Researcher: The target is the antitoxin HicB from Oerskovia: MSSTTYQAQVRRDGRWWFVYVPELDTAGQARTLSEARDVAQEVIGLYLDIEPETVSVELEIELPEAARELWTVAAEREAEARAAVAAAAAMRREAIRKMTHDGISQADSARALGISQQRVSQLIHS
The starting minibinder is: MSEERRLAREMVEFLRRFSRDPDSEFFRHFKKKGDAAAVIAFLLRILRENGFPPEERERIRRELRRLMRSPEFREALREELAR

A model of the two together, with the target as the first chain:
Amino acid sequence: MSSTTYQAQVRRDGRWWFVYVPELDTAGQARTLSEARDVAQEVIGLYLDIEPETVSVELEIELPEAARELWTVAAEREAEARAAVAAAAAMRREAIRKMTHDGISQADSARALGISQQRVSQLIHS
Amino acid sequence: MSEERRLAREMVEFLRRFSRDPDSEFFRHFKKKGDAAAVIAFLLRILRENGFPPEERERIRRELRRLMRSPEFREALREELAR
């Protein structure tokens, strides 16, 4: 059974975290993020004249813009690196497939490519 | 001076001692709305940080919540915040 869940927008504001509840146009202030949910519940409870413990809150935490940009770029670069590694593995598999099509054994392929025969087998079966 | 105006003044003076940035988003919200719930919630958090027992904080919460409904208190709070 669902209940009303209030959104709380949480962002840095000097030495505090500003906790804003747009549905009620009310706000609180938290010293740490670990307190932000409690702060939202308390201000909503005061506003609505209900017990804070009964208030359901979803936090949306806003990072400082520069930090968010760096975090996002870092994630994008990690994804690009994974894609590059996957592409290289695919190219190595294709090279071995072409050697096999030419009748070259896995043992001879390993020797020619400078890798172990186990590595050749792993690439073929990956 | 009415009890409601005296309490509103004391609360605004308390808030100003703990906020030295009148341009903070929190302080601007108070000035714009006279948001009694926000002010009371902030006061209660400060009392917790200064070691007030949970039972005392709950008693104070109930008393101040009662004041929130007073039109006189809300108007006084808005006026003091505008100063």

Modeller: Every structure and outcome here is a prediction, with no binding measurements behind it.

Researcher: Is F26G+A41N a gain-of-affinity change to the binder?

Modeller: No, predicted affinity is about unchanged, so the start remains the current lead. Glycine gives up the ring's packing against target F18, A27, G28 and Q29 but keeps the backbone hydrogen bond to D13. Binder N41 adds a hydrogen bond to the target's Q29 backbone, which may compensate.

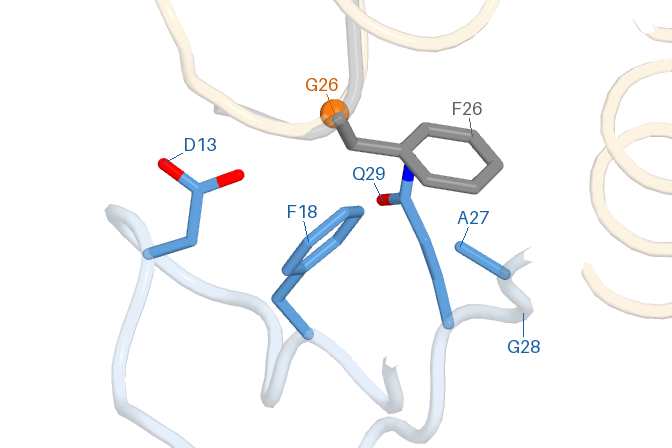
F26G near target D13, F18 and Q29, with the old side chain gray, the new orange and target residues blue. The close-ups each come from a single predicted structure, whose polar contacts are dashed; the text goes by what most predictions agree on, which may be fewer bonds.

Researcher: Consider A41V+F42H. Does it raise, lower or preserve binding?

Modeller: It roughly preserves predicted binding, and the current lead stands. Alanine touches only target V43, while valine also reaches E42 and L46, without evident benefit. Histidine rests against target W16 and Q29 as phenylalanine does, suggesting that either flat ring fits.

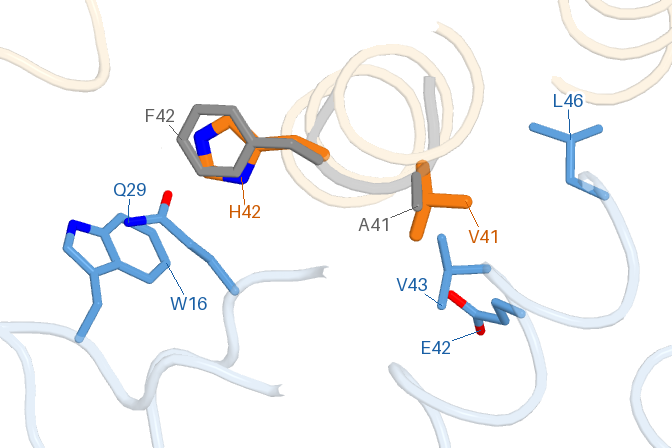
A41V+F42H with target W16, Q29, E42, V43 and L46.

Researcher: Would E25N+F26W make the binder better?

Modeller: Probably not; it looks worse in the prediction and is dropped. Asparagine loses glutamate's salt bridge to target R11, its F18 packing and its backbone bond to D13. Tryptophan, though larger than phenylalanine, no longer lies against target A27 and G28. Either loss could matter.

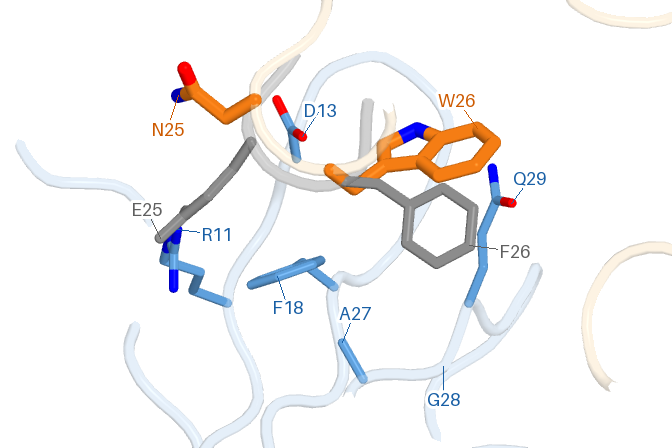
E25N+F26W with target R11, D13, F18 and Q29.

Researcher: Up, down or flat: how does E25S+I40A affect binding?

Modeller: About flat, as modelled, so neither mutation is kept. Serine replaces the salt bridge to target R11 with a hydrogen bond and retains the D13 and F18 contacts. Alanine only grazes target L46, where isoleucine packs. New salt bridges from binder R61 and R65 may offset this.

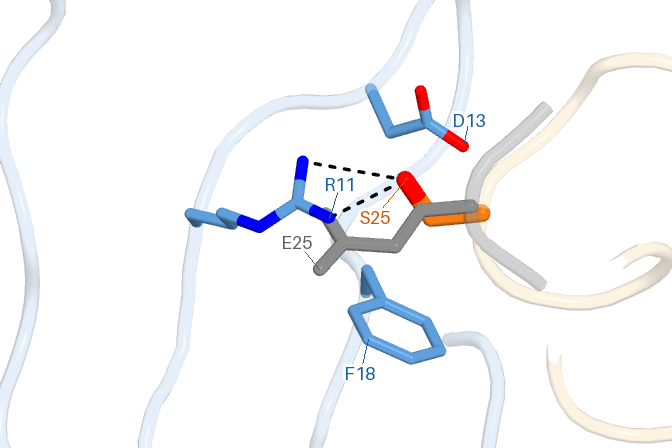
E25S with target R11, D13 and F18.

Researcher: Against the current lead, does E25R+F26S improve binding?

Modeller: Yes, predicted binding improves, and this becomes the current lead. Arginine puts a like charge near target R11, yet packs along R11, D13 and F18 and keeps the backbone bond to D13. The salt bridge therefore seems dispensable. Serine trades the ring's broad packing for a hydrogen bond to target Q29, still touching F18. Neither mutation can take sole credit.

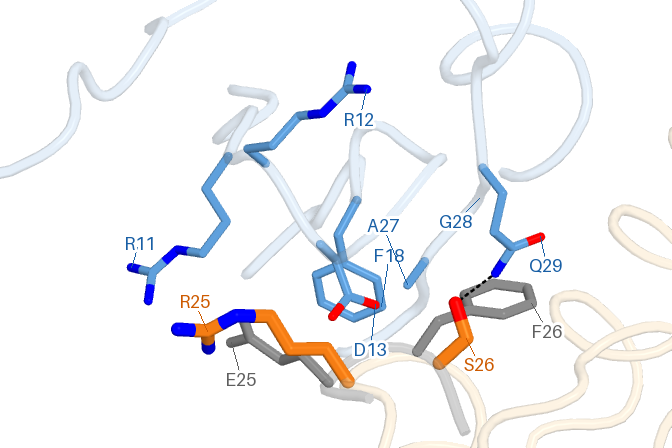
E25R+F26S with target R11, D13, F18 and Q29.

Researcher: Does A37L+R61I gain affinity?

Modeller: No, predicted affinity falls sharply, and the pair is discarded. In the current lead, binder A37 sits against target L46 and Y47, while binder R61 just brushes P52. The mutant has no reliable placement on the target. Leucine may overfill alanine's space, but that is conjecture.

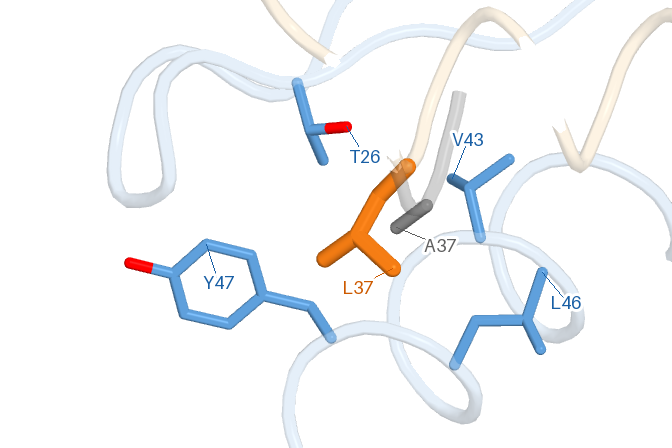
A37L with target T26, V43, L46 and Y47.

Researcher: Does D23S+M68L raise, lower or preserve binding?

Modeller: It raises predicted binding, and both mutations join the current lead. In the binder's loop, aspartate has no lasting contact, whereas serine hydrogen-bonds to target D13 and packs against W16. Removing a negative charge near D13 plausibly helps, and binder S24 now bonds to it too. On helix 4, leucine settles against hydrophobic target L46, which methionine only skims.

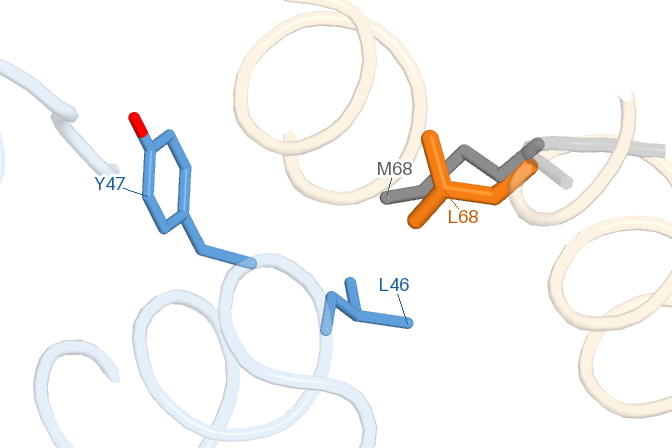
M68L with target L46 and Y47.

Researcher: Would S23V+H29L be an improvement?

Modeller: Probably not; the prediction is much worse, so the current lead stays. Valine has no hydroxyl to bond with target D13 and also leaves W16. Leucine keeps histidine's packing on target T26 and A27 but loses D25. Both sites may prefer polar side chains.

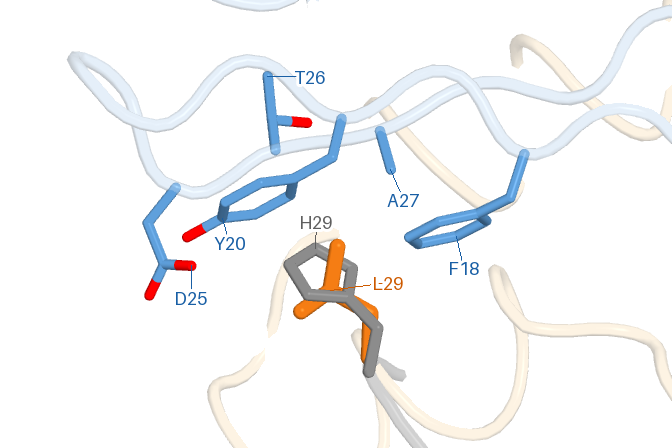
H29L with target D25, T26 and A27.

Researcher: Is binding up, down or flat with R25Y+R69N?

Modeller: Far down in the prediction, so it is set aside. Tyrosine keeps arginine's contacts and adds a hydrogen bond to target R11, so its own contacts don't explain the drop. Asparagine loses the salt bridge from binder R69 to target D49, which may contribute.

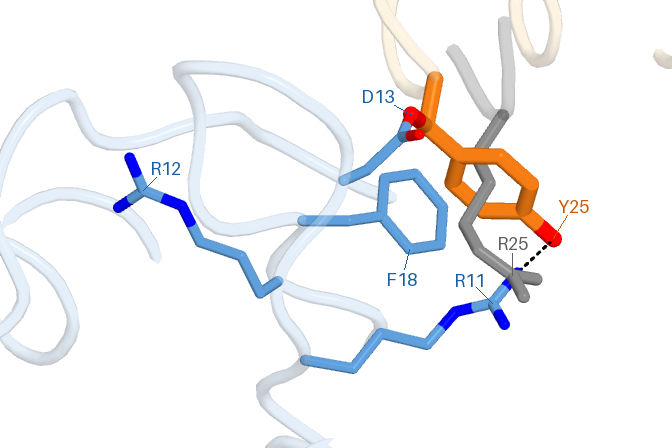
R25Y with target R11, D13 and F18.

Researcher: Does D21Y+P22F bind better than the current lead?

Modeller: No, computed binding declines, and neither is kept. Tyrosine exchanges aspartate's salt bridge to target R15 for a backbone hydrogen bond to Q29. Phenylalanine, like proline, hardly meets the target. The lost charge pair is a plausible cost.

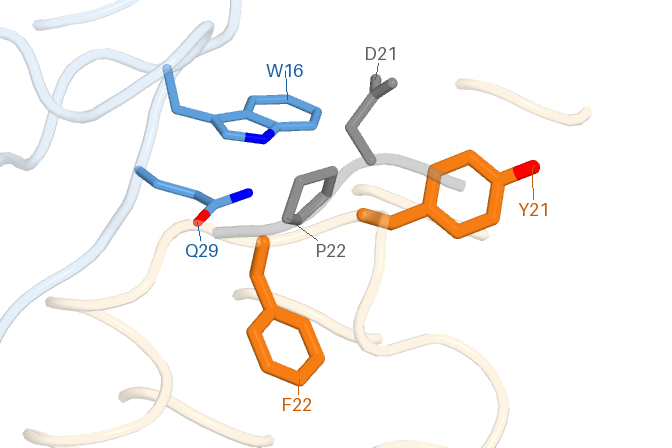
D21Y+P22F with target W16 and Q29, the old binder overlaid on the new pose.

Researcher: Is there an affinity gain from R25W+H29S?

Modeller: No, expected affinity drops steeply, leaving the current lead in place. Tryptophan leaves target R11, D13 and F18 for Q29. Serine holds none of histidine's contacts with target D25, T26 and A27. Binder helix 2 seems to lose two footholds on the target's strands.

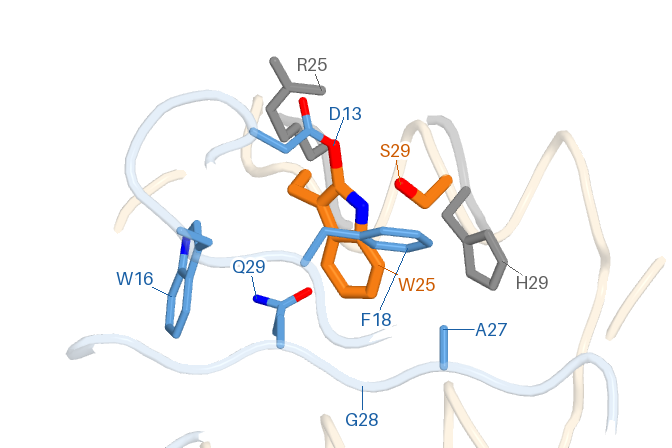
R25W+H29S with target D13, F18, A27 and Q29, the old binder overlaid on the new pose.

Researcher: Consider S26N+A41L. Is binding raised, lowered or preserved?

Modeller: Lowered, according to the prediction, so it goes no further. Asparagine keeps serine's bond to target Q29 and adds D13 and F18 contacts. Leucine extends alanine's reach from target V43 to E42 and L46, while binder I40 loses L46. Crowding is possible, but the contacts give no clear explanation.

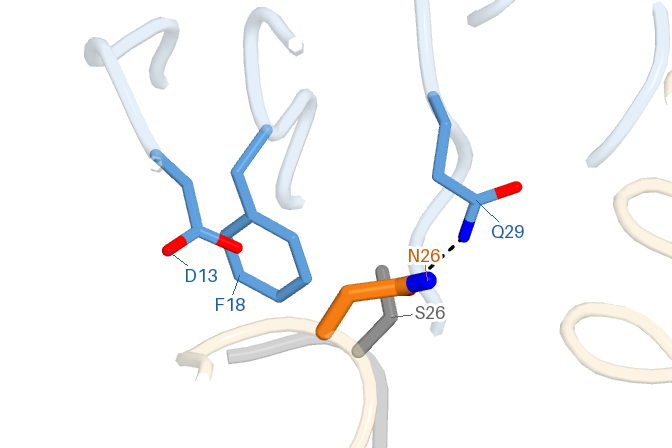
S26N with target D13, F18 and Q29.

Researcher: Would R45L+E49W make a better binder?

Modeller: Probably not; it is modelled as far worse and is dropped. Two salt bridges vanish: binder R45 to target E35, and binder E49 to target R31. Leucine touches Q29 instead, and tryptophan retains glutamate's packing on W16 and R31. Hydrophobic groups seem a poor match for this charged patch.

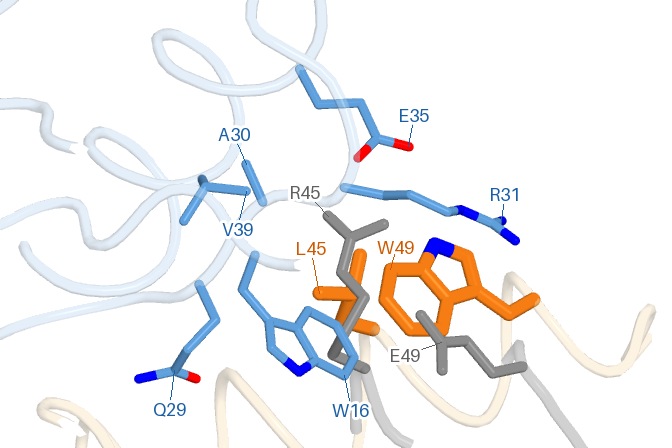
R45L+E49W with target W16, Q29, R31 and E35.

Researcher: Up, down or flat for R25Y+H29P?

Modeller: Sharply down, as predicted, and the current lead holds. The binder shifts, with tyrosine off target R11, D13 and F18 and merely brushing W16. Proline loses histidine's contacts and may distort helix 2. Since tyrosine stays in place in R25Y+R69N, proline is the likelier cause of the shift.

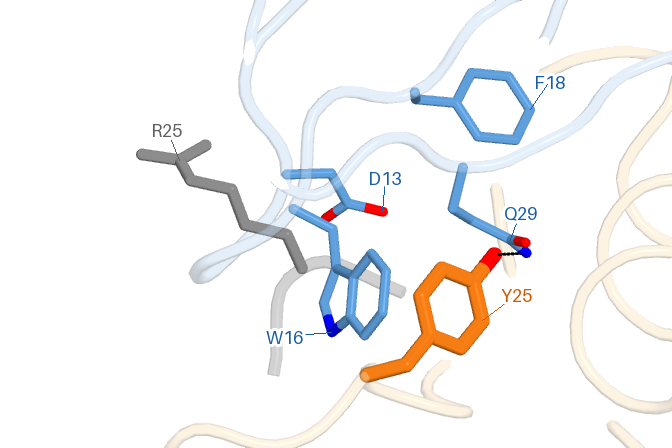
R25Y with target D13, W16, F18 and Q29, the old binder overlaid on the new pose.

Researcher: Compared with the current lead, is binding improved by F42L+L68M?

Modeller: No, predicted binding declines greatly, and both are rejected. No dependable pose emerges. The mutations remove the ring lying against target W16 and Q29 and the leucine against L46. Earlier designs dock with methionine at binder position 68, so suspicion falls more on losing the ring.

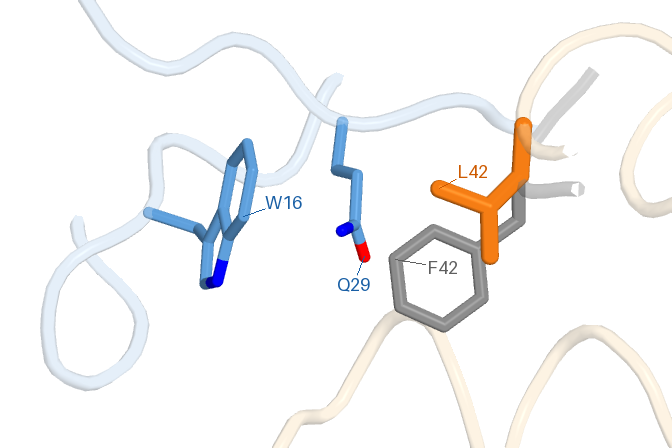
F42L with target W16 and Q29.

Researcher: Is P22L+R48Q a gain-of-affinity change?

Modeller: Yes, predicted affinity improves, making this the current lead. Position 22 scarcely touches the target before or after, and position 48 has no lasting contact either way. Nearby, binder R20 gains a backbone bond to target R15, and binder D21 gains W16 packing and a backbone bond to Q29. Replacing rigid proline may let the loop settle differently, though the glutamine could also contribute.

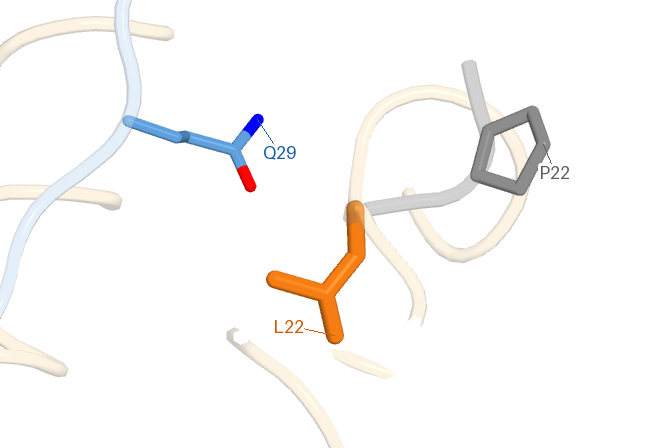
P22L with target Q29, the old binder overlaid on the new pose.

Researcher: Which design is best overall?

Modeller: That last one, carrying P22L+D23S+E25R+F26S+R48Q+M68L. It is predicted to bind far better than the start, with a confidently modelled interface.
Its sequence is: MSEERRLAREMVEFLRRFSRDLSSRSFRHFKKKGDAAAVIAFLLRILQENGFPPEERERIRRELRRLLRSPEFREALREELAR

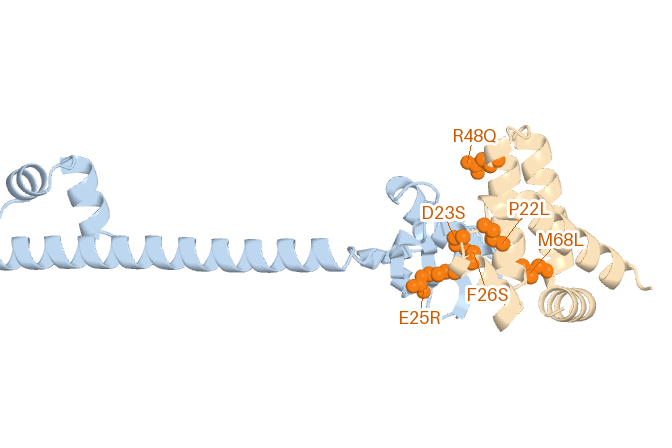
The final complex, with the target pale blue, the binder pale orange and side chains differing from the start as orange spheres.

Researcher: What does this target want from a binder?

Modeller: The mutations all come in pairs, so single-position preferences are inferences. Along the target's strands, the predictions favor serines at binder 23 and 26 for hydrogen bonds to D13 and Q29, arginine at 25 across R11, D13 and F18, and histidine at 29 against T26 and A27. They also favor aspartate at binder 21, facing target R15, and a flat ring at 42, beside target Q29.

Against the target's helix around V43, L46 and Y47, they favor small residues at binder 37 and 41 and leucine at 68, with binder arginines near the acidic D49 and E51. They disfavor designs with large aromatics at binder 25, replacements for H29, or hydrophobic groups at both 45 and 49, even though the final model lacks those two salt bridges.